Scientist: The target is the rRNA small subunit methyltransferase F RNA-binding PUA-like domain-containing protein from a Nanoarchaeota archaeon.

Target sequence: MQKIKILNSKEIKKILKELEYFGFKDKLNYAFLKNNDDKIFLLSKKFGEIDTARLRINNLGLYFGKQEKSGIRLTIEGTQLIKPSKNVIELDDKQIRQWILGKDLEIKSEAKGFLVIKNKNDFFGCGAYKDGKLLNYIPKNRRLTSKNID

Starting nanobody, numbered sequentially: QVQLVESGGGLVQAGGSLRLSCAASGRTLSILAMAWFRQAPGKEREFVAAVYFNVVAKYADSVKGRFTISRDNAKNTVFLQMNSLKPEDTAVYYCAASTLFSDLSDIEQYQYWGQGTQVTVSS

Here is the predicted structure of the unmutated complex.
Amino acid sequence: MQKIKILNSKEIKKILKELEYFGFKDKLNYAFLKNNDDKIFLLSKKFGEIDTARLRINNLGLYFGKQEKSGIRLTIEGTQLIKPSKNVIELDDKQIRQWILGKDLEIKSEAKGFLVIKNKNDFFGCGAYKDGKLLNYIPKNRRLTSKNID
Amino acid sequence: QVQLVESGGGLVQAGGSLRLSCAASGRTLSILAMAWFRQAPGKEREFVAAVYFNVVAKYADSVKGRFTISRDNAKNTVFLQMNSLKPEDTAVYYCAASTLFSDLSDIEQYQYWGQGTQVTVSS
Repeated sequence: MQKIKILNSKEIKKILKELEYFGFKDKLNYAFLKNNDDKIFLLSKKFGEIDTARLRINNLGLYFGKQEKSGIRLTIEGTQLIKPSKNVIELDDKQIRQWILGKDLEIKSEAKGFLVIKNKNDFFGCGAYKDGKLLNYIPKNRRLTSKNID
Repeated sequence: QVQLVESGGGLVQAGGSLRLSCAASGRTLSILAMAWFRQAPGKEREFVAAVYFNVVAKYADSVKGRFTISRDNAKNTVFLQMNSLKPEDTAVYYCAASTLFSDLSDIEQYQYWGQGTQVTVSS
């Protein structure tokens, strides 16, 4: 059973500070939850705080990202929500097709840490960048298979 | 939760065209794929077309070359342009969405469904 913590305003401010790495400086009007694996979940707020406080704890909301020593590893949804402006690489159509299959990519970047994947106006999560290689963290159950690509 | 609402169905003569729309609302940030399925009377619901964001589209062989799926991610809307319609295309067309997937044509991967819109192609 996962242990779940509802984050207070001080803890939320620390997460928002870490998001500045991605160029995000706005507010996120959500309840923040974190599990014992440092995964961050966002629950939407409704009219008034009472509705969010009555949600069952095992309904964790949107999986936003995971806190790691090198920063927050955003999910696909996390990158779509905050629309990063820093530490982003735009992939062409051939590269993005390899990315969504779960492949690591060989690319050049000045990024020192996580690198957000963008194609046109859409964001596709992030990878860890090291020495010309972008490591792919898309979960297996969110990857396309080769039979979907002609 | 995600709600899907189809529109654009109707009666059309064979050889004609029709454009279906499906608007998604609710927790739409988690949607990775949107699709169209159809069900003719007395038949099983079958795959028509699907799209992963704007990157990959897949079509059933029976509609390839005649139908085009497209998606406006900013409006959370998927479209199906249906050209050269045949009486065999007569069905209720359902919009579907998934937050998980490995096969765009797999009906079991789609978690959210609309109520459907009737398309009738007369000879």

Colleague: All structures and binding outcomes here are computed, not measured.

Scientist: Is A57T, in the binder's CDR2, deleterious to binding?

Colleague: No, it is predicted to help, and it becomes the current lead. Alanine and threonine both just graze target N148, so local contacts don't explain the gain. Elsewhere, binder Y52 gains a hydrogen bond to the backbone of target R142, while binder L100 stops packing on that arginine.

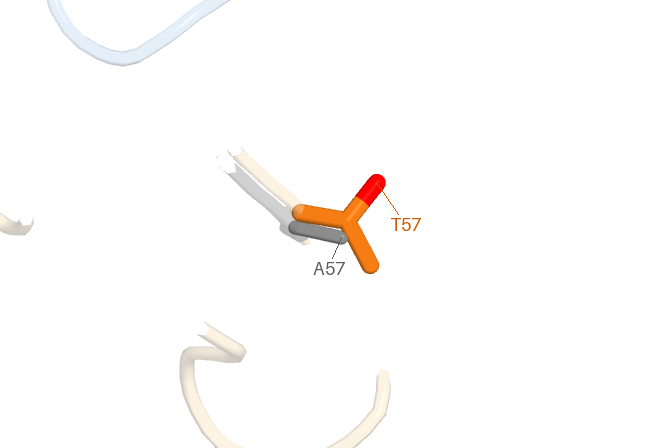
A57T, with the old side chain gray and the new one orange; target residues, blue in close-ups, are too distant to appear here. Dashes in these pictures mark polar contacts in a single prediction; the text follows the consensus of the predictions, so the two can differ.

Scientist: Is N54D/L100E worth synthesizing for tighter binding?

Colleague: Probably not; predicted binding looks unchanged. In CDR2, D54 puts a negative charge near target D122, which asparagine only brushed. In CDR3, E100 largely loses leucine's packing on target N141. The lead stays.

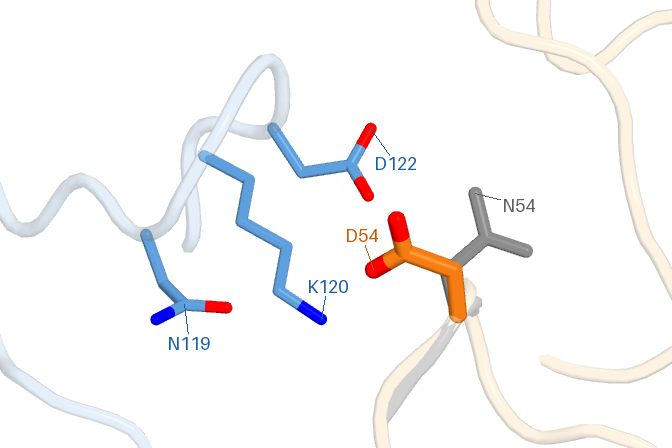
N54D beside target N119, K120 and D122.

Scientist: How does F53M/D103E compare with the current lead?

Colleague: It probably underperforms. Methionine keeps contact with target F124 and reaches I76, but loses the ring's packing on Q80 and D122. The longer E103 gives up aspartate's salt bridge to target K147. Either loss could be responsible.

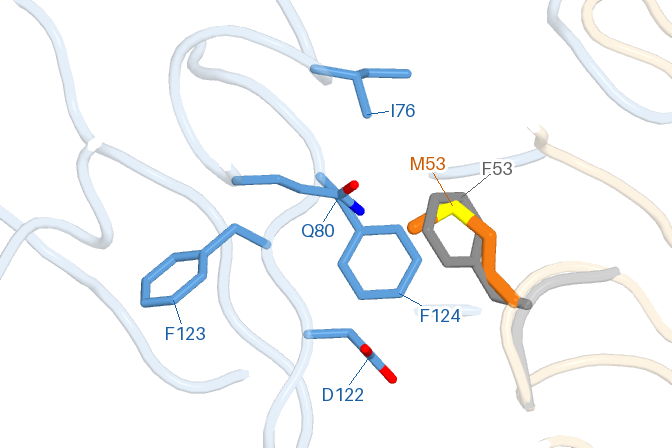
F53M near target I76, Q80, D122 and F124.

Scientist: Which way does V56A shift affinity?

Colleague: Sharply downward, by prediction. This CDR2 valine packs on target L144 and I149, while alanine reaches only I149. Binder L104 also loses its contacts with target N148. New bonds to target D150 don't compensate, which suggests that filling this hydrophobic spot matters more.

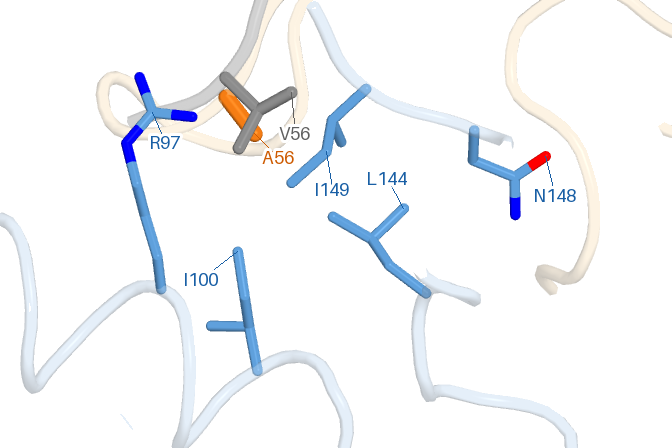
V56A near target L144, N148 and I149.

Scientist: Does the binder bind better with Q111D?

Colleague: No, it is expected to bind about the same, so the swap isn't kept. Neither residue at this CDR3 position makes steady target contact, although binder L29 gains a backbone hydrogen bond to target Q80.

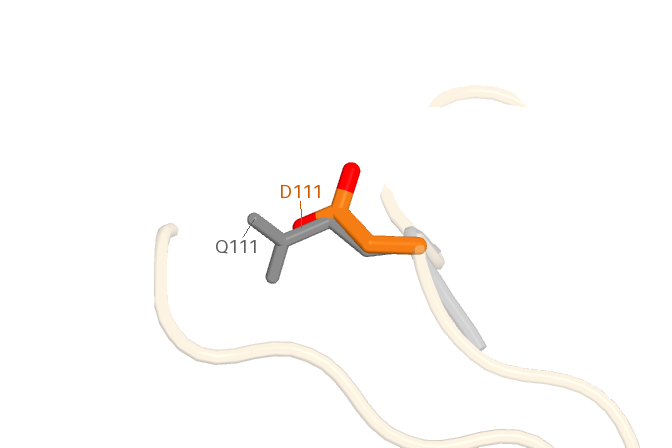
Q111D, with no target residue close enough to draw.

Scientist: Would F53L compromise the binder's hold?

Colleague: Yes, the predicted hold is much weaker. Leucine retains target F124 but loses Q80 and D122. Hydrophobicity alone seems insufficient, and the broad, flat ring probably spans this surface better.

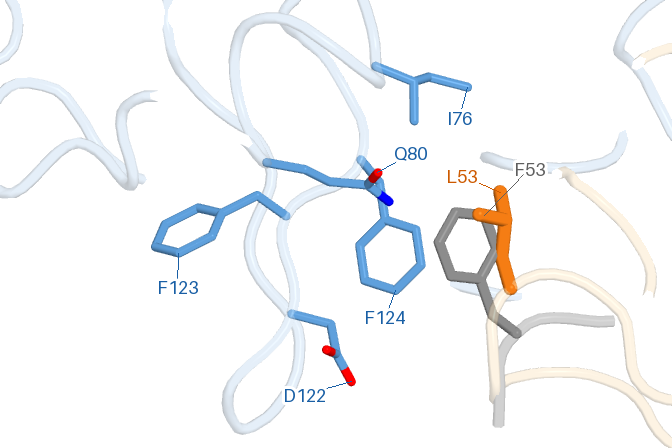
F53L near target Q80, D122 and F124.

Scientist: Is L29G/L100Y deleterious?

Colleague: Yes, severely so in the prediction. In CDR1, L29 packs on target L62 and L81, and glycine has no side chain to cover them. Y100 hardly reaches target N141, and binder R27 loses its hydrogen bond to target G61. I suspect the lost leucine packing, but the swaps aren't separated.

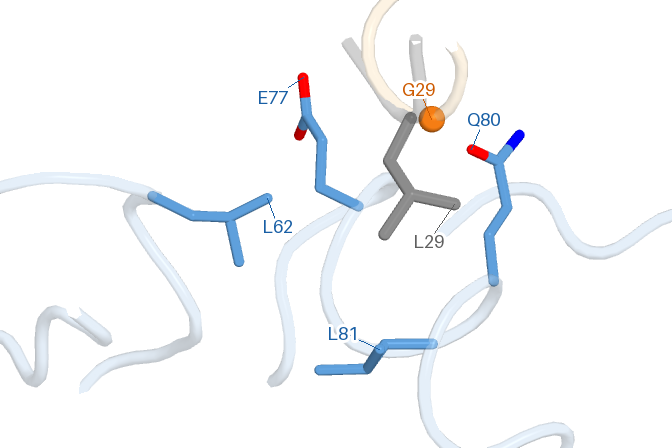
L29G near target L62, Q80 and L81.

Scientist: Is L29Q/L104R worth making?

Colleague: No, it probably binds far worse, and the mutant has no reliable modelled pose. In the lead, L29 rests on target L62 and L81, and CDR3's L104 on target L144 and N148. Polar or charged replacements plausibly suit these largely greasy contacts poorly.

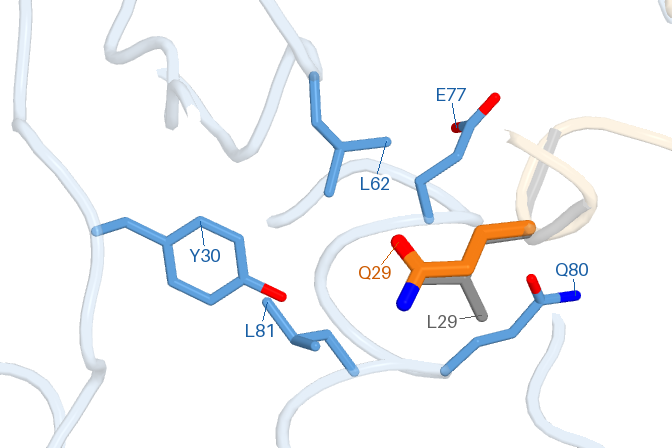
L29Q laid onto the earlier design's pose, near target L62, Q80 and L81.

Scientist: How does F101I/Q111D measure up against the current lead?

Colleague: It probably outperforms it, and both swaps carry forward. Like phenylalanine, I101 in CDR3 packs on target L144 and pairs backbones with N141. D111 still has no steady contact. Elsewhere, binder L100 regains target R142, and binder L29 bonds to target Q80. Since Q111D alone looks neutral, F101I is the likelier cause, though its own contacts don't show why.

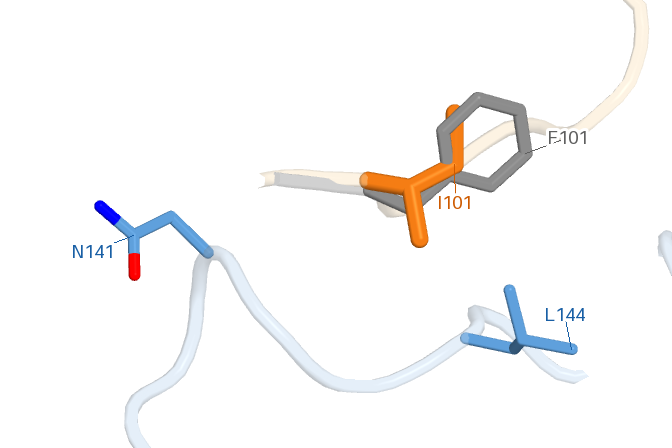
F101I beside target N141 and L144.

Scientist: Where does T99S/S102L send affinity?

Colleague: It likely drops steeply. Both CDR3 positions keep their backbone hydrogen bonds, 99 to target R142 and 102 to target T145 and N148, and leucine adds packing on N141. However, binder L29, S30 and Y52 lose hydrogen bonds to target Q80, E77 and R142, respectively. The altered loop may shift how its neighbours sit.

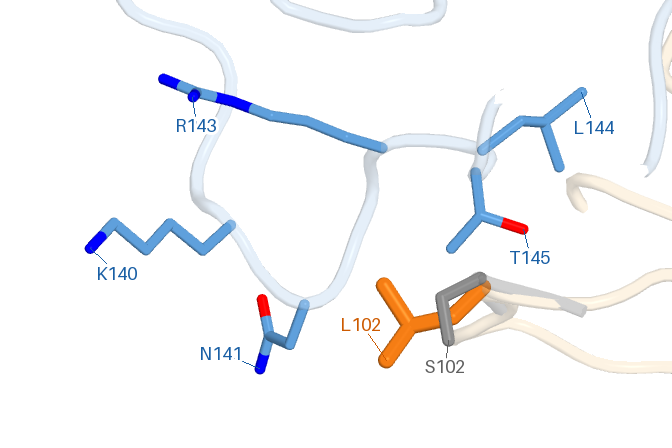
S102L near target N141, L144 and T145.

Scientist: Is binding better with R27M/L32I?

Colleague: No, it is predicted to be far worse. In CDR1, methionine removes a like-charge pairing with target R54 and packs there instead, but forfeits arginine's backbone contact at target G61. I32 loses leucine's packing on target I76 and only skims R142. Binder S30 also lets go of target E77 and R142, so the loop's fit seems broadly disturbed.

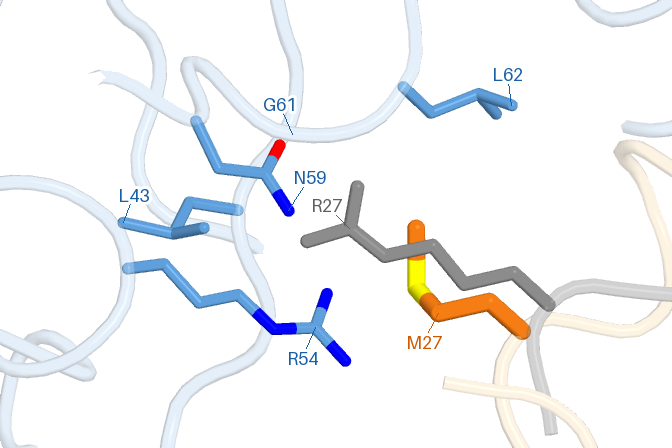
R27M near target R54, G61 and L62.

Scientist: Would L100E/S105V loosen the hold?

Colleague: Unlikely; the hold would probably tighten, and this becomes the current lead. E100 trades leucine's packing on target R142 for packing and a hydrogen bond with N141, whose amide suits a carboxylate. Neither serine nor valine at 105 makes steady contact. Binder K58 gains a bond to the backbone of target K147, while binder I101 stops packing on target L144. L100E brought no gain alongside N54D, so I can't credit it alone.

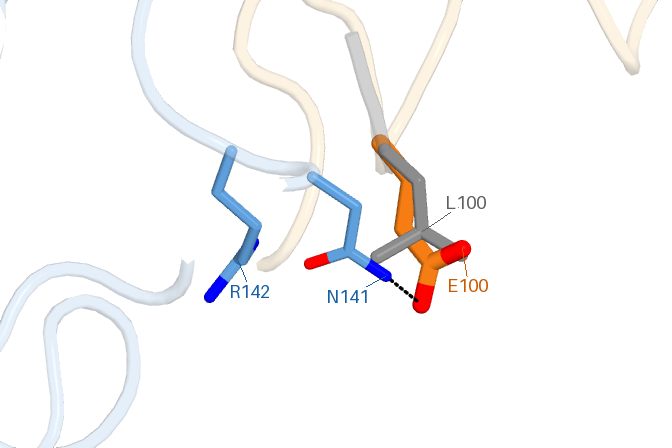
L100E beside target N141 and R142.

Scientist: Is E100D harmful?

Colleague: No, it is predicted to be neutral, and E100 stays. The shorter aspartate still packs on target N141 but exchanges the hydrogen bond for a salt bridge and packing with R142. The two arrangements appear comparable.

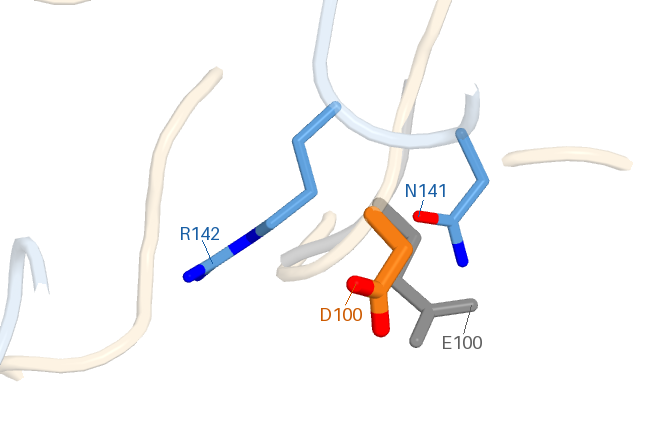
E100D beside target N141 and R142.

Scientist: Would F53E be worth synthesizing?

Colleague: No, it probably binds much worse. Glutamate hydrogen-bonds to target Q80 and touches F124, but loses packing on D122, an unwelcoming neighbour for another acid. Binder L29 and S30 lose bonds to target Q80 and E77. New contacts with target I149 and D150 evidently don't make up for this.

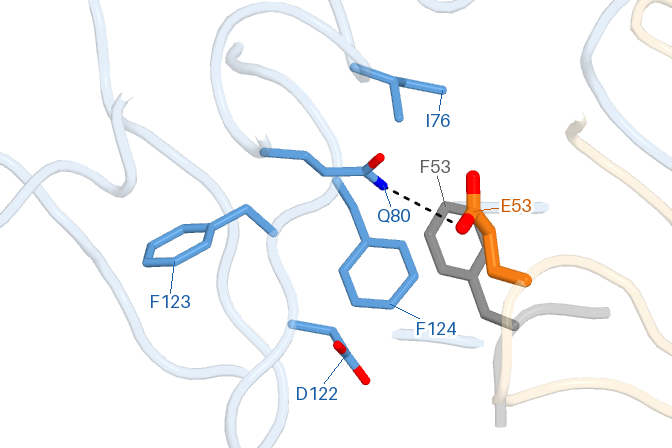
F53E near target Q80, D122 and F124.

Scientist: How do you rate Y52R/F53I against the current lead?

Colleague: It probably falls far short, with no trustworthy pose to inspect. In the lead, Y52 packs on target I100 and L144 and bonds to the R142 backbone, while F53 covers target D122 and F124. Removing both CDR2 rings and placing a charge by hydrophobic residues could explain it.

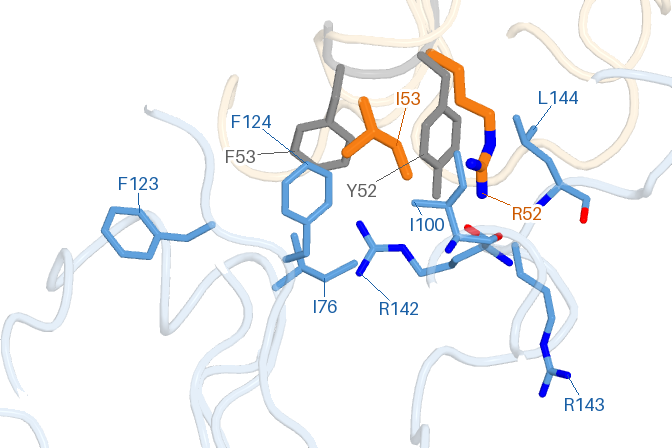
Y52R/F53I laid onto the earlier design's pose, near target I100, F124, R142 and L144.

Scientist: In which direction does L32N/F53L move affinity?

Colleague: Far downward, in the model. N32 hydrogen-bonds to target E77 but abandons I76 and R142, and L53 again keeps only F124. Binder S30 loses target E77. F53L alone was already very costly, so L32N's share is unclear.

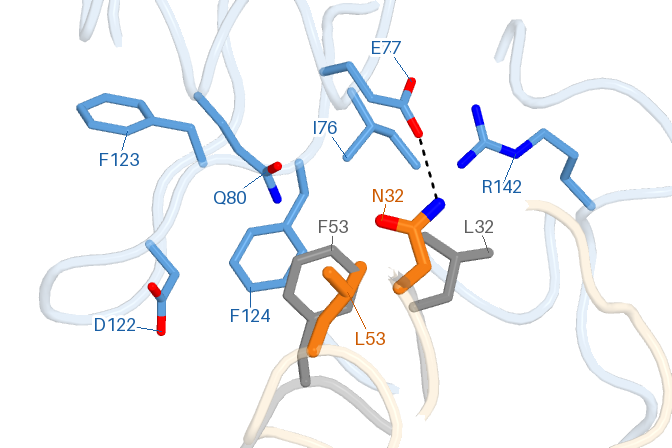
L32N/F53L near target I76, E77, D122, F124 and R142.

Scientist: Does Y52A/V55K bind better?

Colleague: No, far worse by prediction, and no dependable pose emerges. Alanine removes the ring that lies on target I100 and L144. V55 nestles among target I96, R97, I100 and F124, where lysine would bring a positive charge into a mostly nonpolar site beside an arginine. Either swap might suffice.

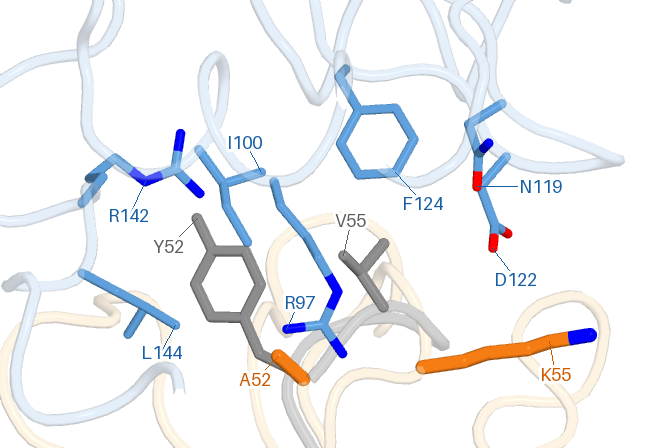
Y52A/V55K laid onto the earlier design's pose, near target R97, I100, F124 and L144.

Scientist: Which design comes out best overall?

Colleague: The one carrying A57T/L100E/F101I/S105V/Q111D. It is predicted to bind far better than the start, with a confidently modelled interface.

Final sequence: QVQLVESGGGLVQAGGSLRLSCAASGRTLSILAMAWFRQAPGKEREFVAAVYFNVVTKYADSVKGRFTISRDNAKNTVFLQMNSLKPEDTAVYYCAASTEISDLVDIEQYDYWGQGTQVTVSS

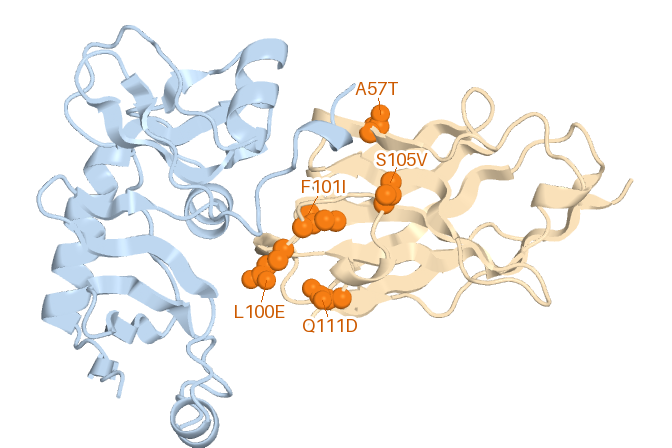
The final complex, with the target pale blue, the binder pale orange and side chains that differ from the start as orange spheres.

Scientist: What does this target want from a binder?

Colleague: The predictions favor hydrophobic coverage by CDR2: aromatic Y52 and F53, with valines at 55 and 56, over target I96, I100, F124, L144 and I149. F53 and V56 have the clearest evidence, from single swaps. In CDR1, they favor keeping L29 against target L62 and L81, L32 against target I76 and R142, and S30 bonded to target E77, though that support comes from paired swaps.

CDR3 follows the target's N141 to N148 stretch through backbone hydrogen bonds. The favored version has either acid at 100, isoleucine at 101, a small S102, D103 paired with target K147, and L104 on target L144. The improved mutants leave the CDR1 and CDR2 hydrophobic residues intact. Avoid shrinking those residues or making them polar, and don't expect an extra hydrogen bond to repay lost packing.